# Designing a minibinder for a YopX protein domain-containing protein

The target is a YopX protein domain-containing protein from unclassified Caudoviricetes.

Target sequence: MNREIRFRAWCNDQKRMFTKVLLGNTSNPDSDDYTAHCIYRDNDWYHSDEHDSVEWLQFTNQTDINNKDIFDQDIVKLTFENAAWDEPVVYHEVVRFHKGMWMAGDKPLYRDEYAPYTVEVIGNIFESAELISDELASSGRFKLVDGE

Starting binder: SKDFTKKEIMTIIYLLQIFFKRVKGNEEDIEQGLAIMDRLLAKDPAELSTEDPEFQELMSQAIDIAERLMKKMDPNSEEYKRYKKLMKVAEQLL

Co-folded model of the target and the binder:
Amino acid sequence: MNREIRFRAWCNDQKRMFTKVLLGNTSNPDSDDYTAHCIYRDNDWYHSDEHDSVEWLQFTNQTDINNKDIFDQDIVKLTFENAAWDEPVVYHEVVRFHKGMWMAGDKPLYRDEYAPYTVEVIGNIFESAELISDELASSGRFKLVDGE
Amino acid sequence: SKDFTKKEIMTIIYLLQIFFKRVKGNEEDIEQGLAIMDRLLAKDPAELSTEDPEFQELMSQAIDIAERLMKKMDPNSEEYKRYKKLMKVAEQLL
């Protein structure tokens, strides 16, 4: 099965997430009209450049327990259920590409038959800073985003 | 001797990792506990066996470190009681 290649773009200047985007490689880097990495807004295409601080966020090709697409830098809720405890253990992690795979923090994002947790997207580090605990913020697993 | 499924073993391993990530105390003990849990998590879950000598040694070391860290906790707290349950379940793997 082919992997779906999709991105979102967080524009730090506009504090907005954009999903209509264009990423491409140039076959002719000497072209004066070379254009890559564009965002569609306001009925036009804008080239991302050094002045529009843009974070490109790849689709992981995985969905969460609610069939929601999981993207790079999403905040996910991990839930462990175990018959030895009366209540589930829950904590938050940030989706990242690490050790050659997509991970929820230090745990594989891909859930095989042995994975004892479920994954639910609850936000992302750009729009949902209130979901980042002090422990997660100090973890070093992602780059903290300035609130303003 | 209690029979554990591989998924139940993985649950215990992940919950011990969470314990070491949240517990306060001696930093060297915490780092050693996390390193042990990383080694256990690096193993192929399909190959996990409570009869594996390396598994026995690593799990025993992790439990010993965890219990040492728990000595500094309030024994009447709900947190301590929850971790004590985890240690009792984890000891059944040994």

Every structure and binding outcome here is a prediction from a modeled interface, not a measurement.

## L15V and R22Y

Do L15V and R22Y weaken the predicted interaction between binder and target? No, it is essentially unaffected. Both sit in the binder's first helix. The smaller V15 keeps leucine's hydrophobic contacts with target F80, W85 and V89. R22 only grazes target Y91, whereas Y22 rests against Y91 and F142. Binder K85 also picks up target W85 and a salt bridge to D86. These additions bring no net gain, so the starting binder remains the working design.

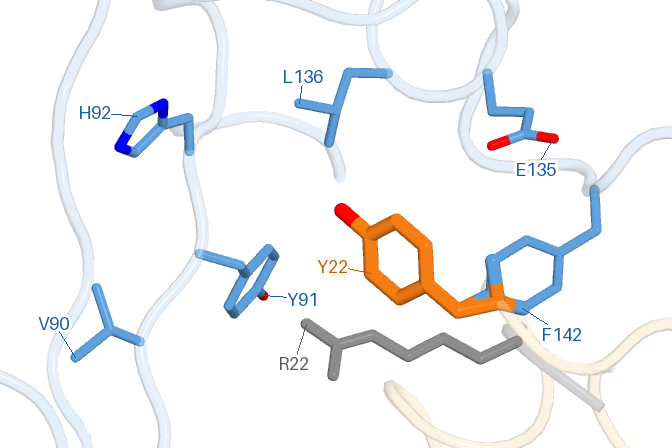
R22Y near target Y91, H92, E135 and F142, with the old side chain gray, the new one orange and target residues blue. Throughout, dashed lines are the polar contacts of just the one model drawn; the description keeps to bonds found in a majority of the models.

## E47D

Would E47D strengthen the binder's modeled grip? No, it stays roughly where it was. This loop residue keeps its negative charge and makes no lasting target contact at either length. The substitution is not kept.

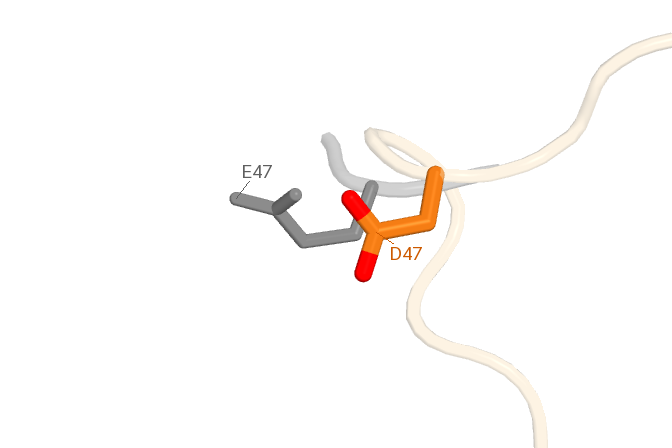
E47D, with no target residue near enough to draw.

## R22W and R82L

What is the predicted outcome of R22W with R82L? No meaningful shift. W22 trades a glancing touch on target Y91 for contact with R141. In the fourth helix, R82 has no steady partner, while L82 reaches hydrophobic target residues F142 and L144. Binder K85 gains a salt bridge to target E87. Again, extra contacts leave the working design unbeaten.

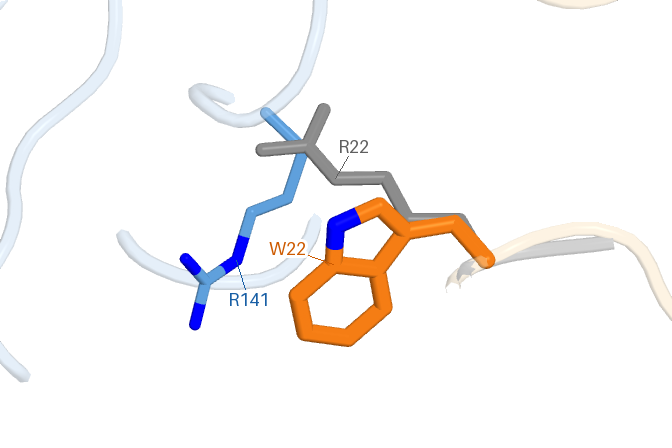
R22W beside target R141, with the old binder laid onto the new pose.

## K7R and R22N

Do K7R and R22N loosen the predicted interaction? No, it hardly changes. K7, in the first helix, lies against target P116, close to the like charge of R111. Arginine instead forms a salt bridge with target E81, hydrogen-bonds to the backbone of E113 and A115, and touches Y114. The short N22 has no steady target contact. A gain and a loss may cancel, or both may be unimportant. Neither substitution is kept.

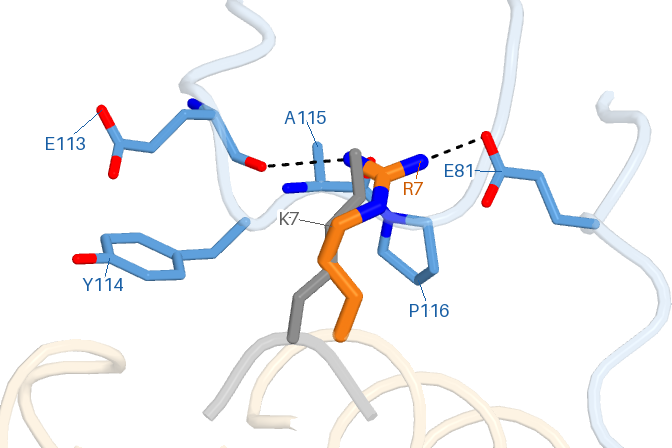
K7R among target E81, E113, Y114, A115 and P116.

## T11Y and Y14I

Would T11Y and Y14I tighten the modeled grip? No, they weaken it greatly, and no reliable pose emerges. In the working design's first helix, T11 touches target N82, and Y14 nestles among F80, K107, P116 and Y117. Isoleucine probably cannot fill the ring's place, and tyrosine may be too large for position 11. The variant cannot separate these explanations and is discarded.

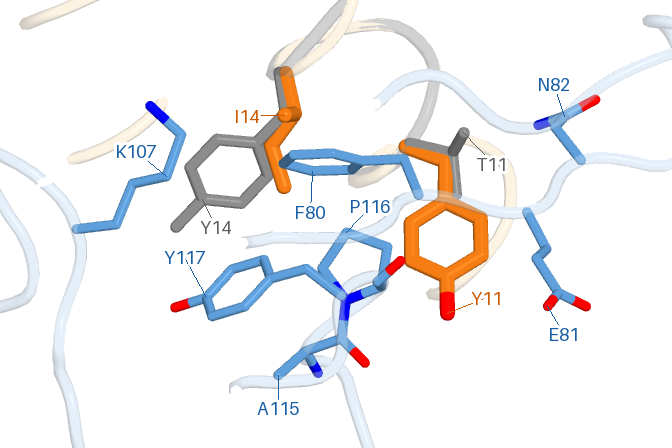
T11Y and Y14I near target F80, N82, K107, P116 and Y117, with the variant laid onto the earlier design's pose.

## K7G

What does K7G do to predicted binding? It causes a large reduction, leaving the pose uncertain. Glycine removes the side chain that rests on target P116, and its flexibility tends to destabilize helices. Either effect could outweigh any relief from repulsion by target R111. K7 stays.

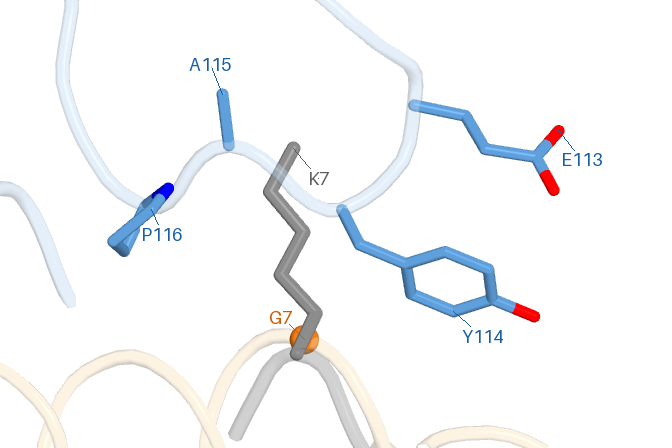
K7G beside target E113, Y114, A115 and P116.

## K21P and L86F

Do K21P and L86F weaken the predicted interaction? No, it is about the same. Proline removes K21's salt bridge to target D106 and would normally strain the first helix. In the fourth helix, F86 lies against target W85 as leucine does, and binder K85 gains a salt bridge to target D86. The D106 bridge seems dispensable, at least in this combination. The working design is unchanged.

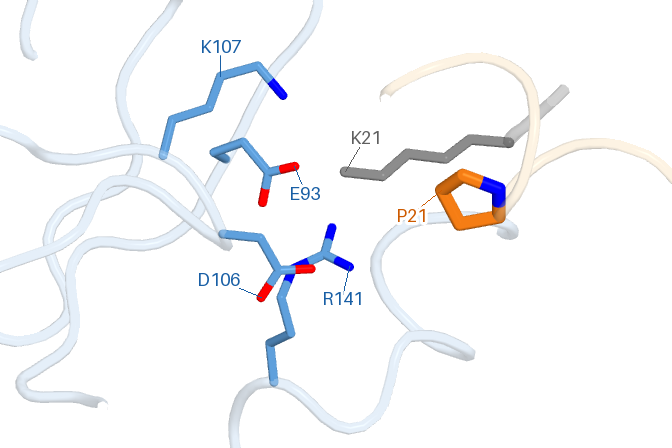
K21P near target E93, D106, K107 and R141.

## Y14H and A46F

Would Y14H and A46F improve the modeled grip? No, they weaken it, and the binder cannot be placed with confidence. Histidine is smaller and more polar than tyrosine, so it may suit target F80, K107, P116 and Y117 less well. In the binder's loop, A46 already touches target Y114, and phenylalanine could crowd it. Either may be responsible, and both are dropped.

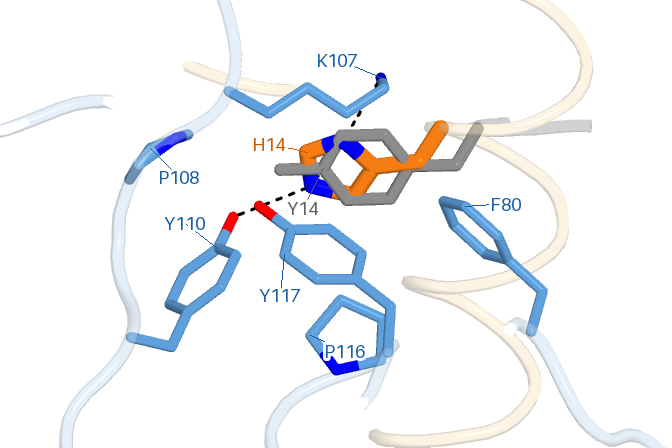
Y14H among target F80, K107, P108, P116 and Y117.

## I18T and R82F

What is the predicted outcome of I18T with R82F? A large improvement, with a shift in pose. In the first helix, I18 touches target F80 and Y91. Threonine lets go of F80, keeps Y91 and adds a hydrogen bond to K107, a partner suited to its hydroxyl. F82 replaces an unengaged arginine and settles against the aromatic rings of target W85 and F142. Binder K7 also gains target Y114, and binder Y14 gains target P108.

Both changes make chemical sense, though neither can claim the credit alone. This variant becomes the working design.

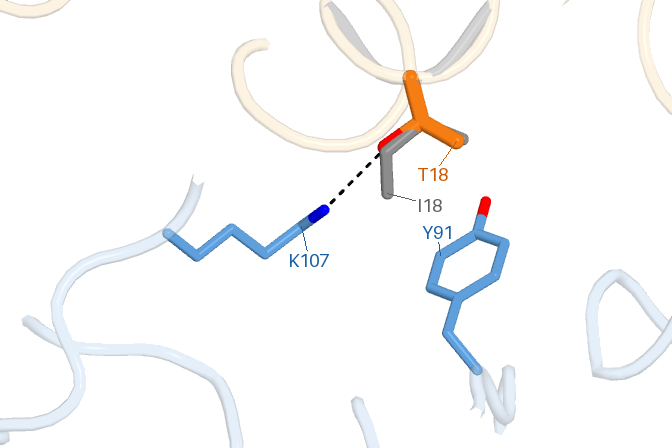
I18T beside target Y91 and K107, with the old binder laid onto the new pose.

## E8K and K85F

Do E8K and K85F weaken the modeled interaction? Yes, and the binder adopts a different pose. Before, E8 in the first helix just brushes target N82, and K85 in the fourth brushes target W85 and D86. Now K8 meets target F142, and F85 meets L144 and V145. The new hydrophobic contacts apparently belong to a less favorable arrangement, so the pair is not kept.

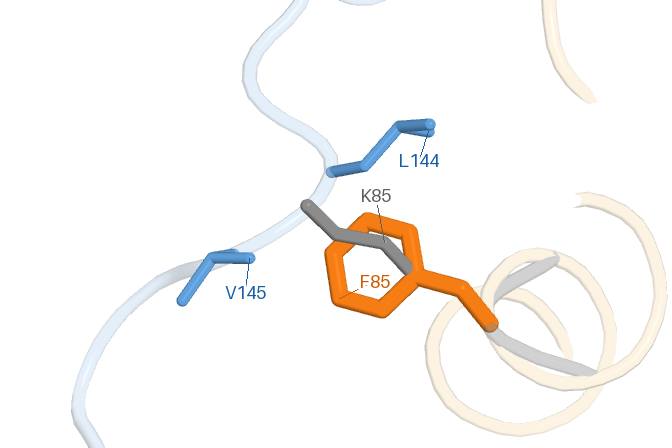
K85F beside target L144 and V145, with the old binder laid onto the new pose.

## F82M

Would F82M strengthen the predicted grip? No, it stays about level. Methionine exchanges phenylalanine's contacts with target W85 and F142 for one with target V89. A flexible hydrophobic chain seems to serve here as well as a ring. Since leucine brought no gain alongside R22W, hydrophobicity at position 82 may not by itself explain the earlier improvement. F82 stays.

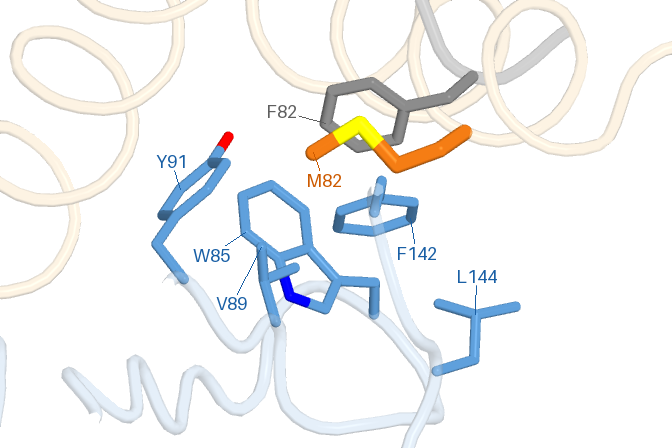
F82M among target W85, V89, Y91, F142 and L144.

## K7Y and Y83D

How do K7Y and Y83D affect predicted binding? It falls sharply, with no dependable pose. K7 lies against target Y114 and P116, where a rigid ring may fit poorly. Binder Y83 has no steady target contact, but aspartate there could disturb the fourth helix or its packing within the binder. The cause is unresolved, and the variant is set aside.

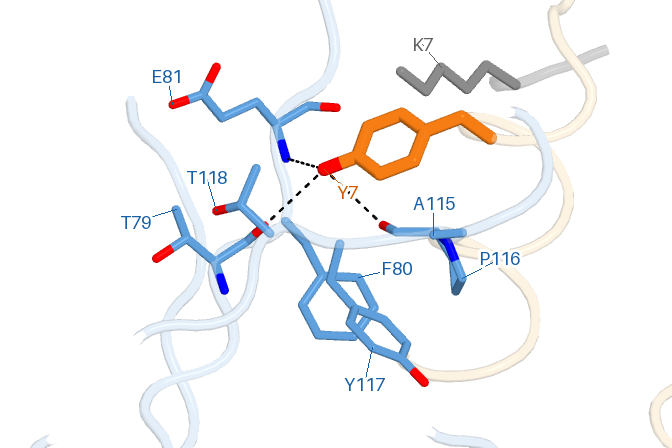
K7Y near target F80, E81, A115, P116 and Y117.

## K7T

Does K7T weaken the modeled interaction? No, it is essentially unaffected. Threonine loses target Y114 but still touches P116. Position 7 therefore seems not to need a positive charge, and the contrast with glycine suggests that a modest side chain against P116 is enough. With nothing gained, K7 remains.

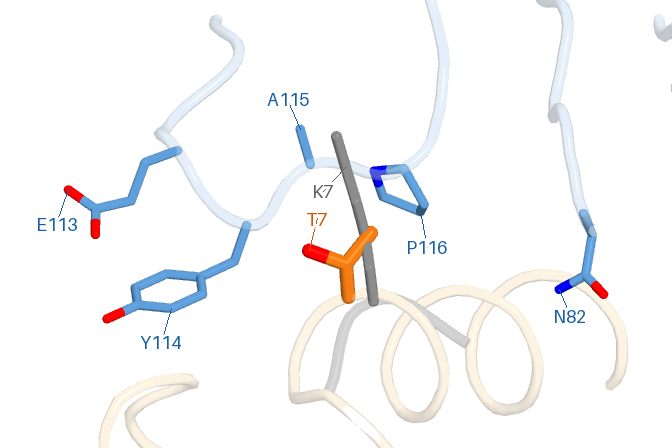
K7T beside target E113, Y114, A115 and P116.

## E51D

Would E51D firm up the predicted grip? No, it remains much as it was. Neither acid at this loop position holds a target contact. Binder K7 slips off target Y114, again without evident cost. The working design keeps E51.

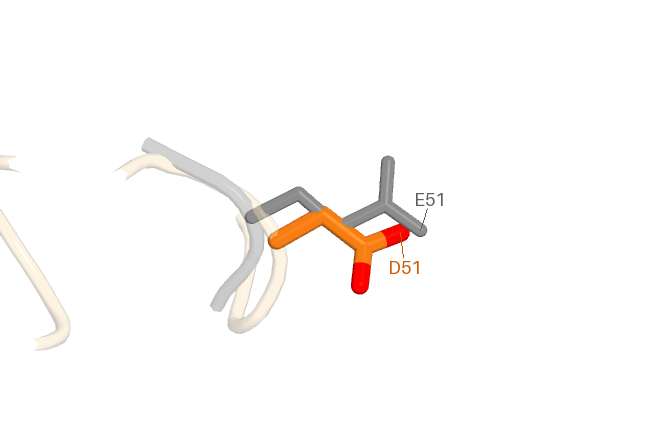
E51D, with no target residue within drawing range.

## K7E and K85R

What is the predicted result of K7E with K85R? A large reduction, and no trustworthy pose. E7 reverses the charge of a residue resting on target Y114 and P116, and might be repelled by target E81 and E113. K85R preserves the charge of a residue that only skims target W85 and D86. Glutamate is the likelier culprit, but this is an inference, and both are discarded.

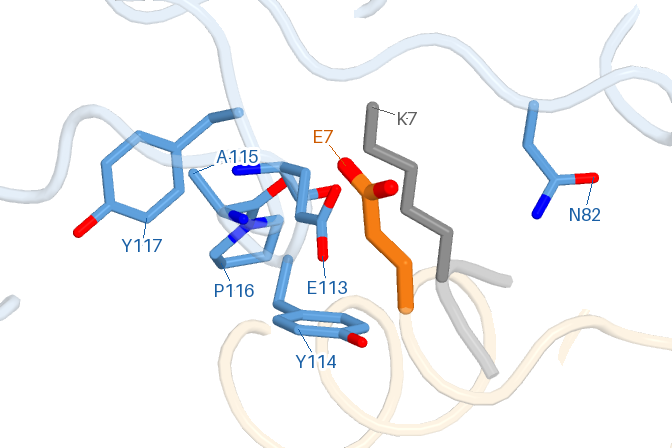
K7E near target N82, E113, Y114, P116 and Y117.

## E79K

Does E79K weaken the modeled interaction? No, it tightens. In the fourth helix, E79 lies against target R141 without forming a salt bridge. Lysine forms one with target E135, the pose shifts, and binder T11 regains target N82. Charge pairing with E135 plausibly helps, though the repositioning may matter too. This lone substitution accounts for the gain and joins the working design.

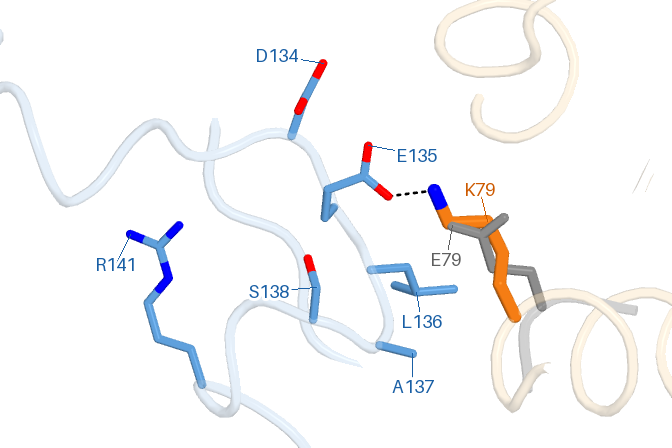
E79K near target D134, E135, S138 and R141.

## E8F and Y14R

Would E8F and Y14R strengthen the predicted grip? No, it becomes far weaker, with no convincing pose. E8 has only a faint contact with target A83, but Y14 is surrounded by target F80, K107, P108, P116 and Y117. Arginine removes the ring and brings a positive charge toward K107. That fits the losses with isoleucine and histidine at position 14, although F8 could contribute. Neither substitution is kept.

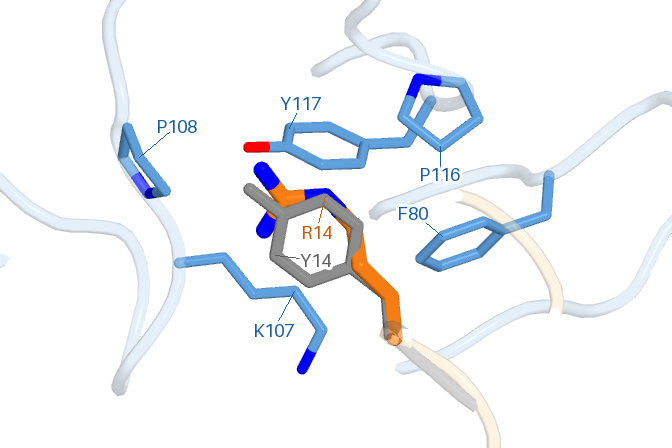
Y14R among target F80, K107, P108, P116 and Y117, with the variant laid onto the earlier design's pose.

## E8Y and M59I

What is the predicted outcome of E8Y with M59I? An improvement. Where E8 barely reaches target A83, Y8 lays its ring against target N82. Position 59, in the third helix, has no steady target contact before or after, and binder F82 loses a contact with target L144. Y8 is the more direct explanation, but I59 could help through the binder's fold. Both are carried forward.

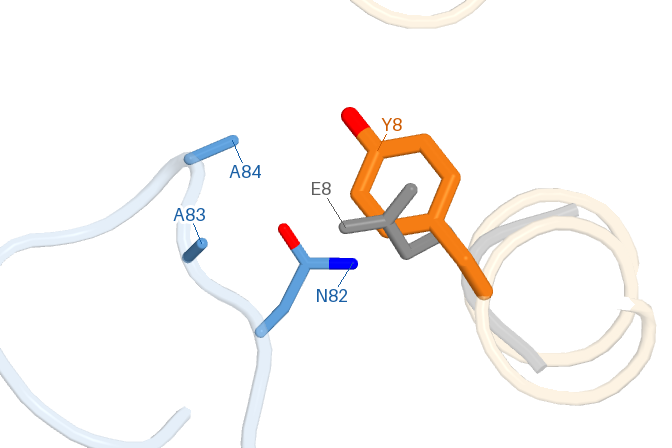
E8Y beside target N82, A83 and A84.

## What this target wants from a binder

The best design combines E8Y, I18T, M59I, E79K and R82F. It is predicted to bind far better than the start, with a confidently modeled interface.

Final binder: SKDFTKKYIMTIIYLLQTFFKRVKGNEEDIEQGLAIMDRLLAKDPAELSTEDPEFQELISQAIDIAERLMKKMDPNSEKYKFYKKLMKVAEQLL

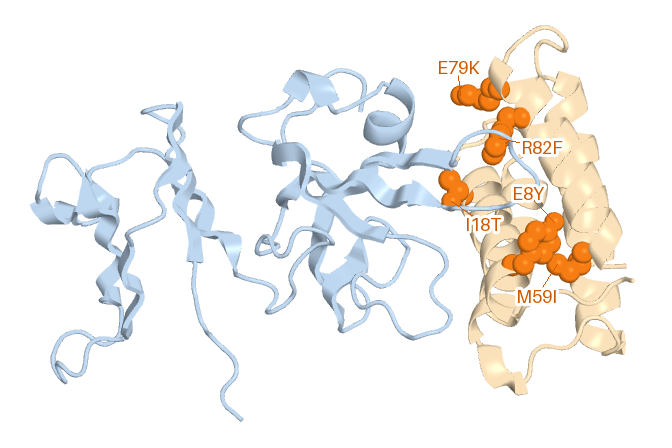
The final complex, with the target pale blue, the binder pale orange and side chains that differ from the start as orange spheres.

The predictions favor an interface built mainly on the binder's first helix. At its center, keep Y14 among target F80, K107, P108, P116 and Y117. Every replacement does worse, though each comes with a second substitution. Position 15 suits an aliphatic side chain, leucine or valine, against target F80 and W85. The small polar T18 touches target Y91 and bonds to K107, while Y8 and T11 cover target N82.

Position 7 appears to need a side chain beside target P116. Lysine and threonine both serve, as does arginine in a paired variant. Binder K6 and the loop residues P45 and A46 lie against neighboring target Y114.

On the fourth helix, the models favor phenylalanine or methionine at position 82, with binder L86 and V89 adding hydrophobic cover on target W85. Lysine is preferred to glutamate at position 79. In the final model, however, it is binder R22 that pairs with target E135, and also E93, so K79's benefit may not depend on a lasting bridge.

The predictions argue most clearly against glycine at position 7 and against replacing Y14. They also caution against the pairs that put tyrosine or glutamate at position 7 or replace binder K85. Conservative swaps at loop positions 47 and 51 offer nothing, and added contacts alone do not guarantee better predicted binding.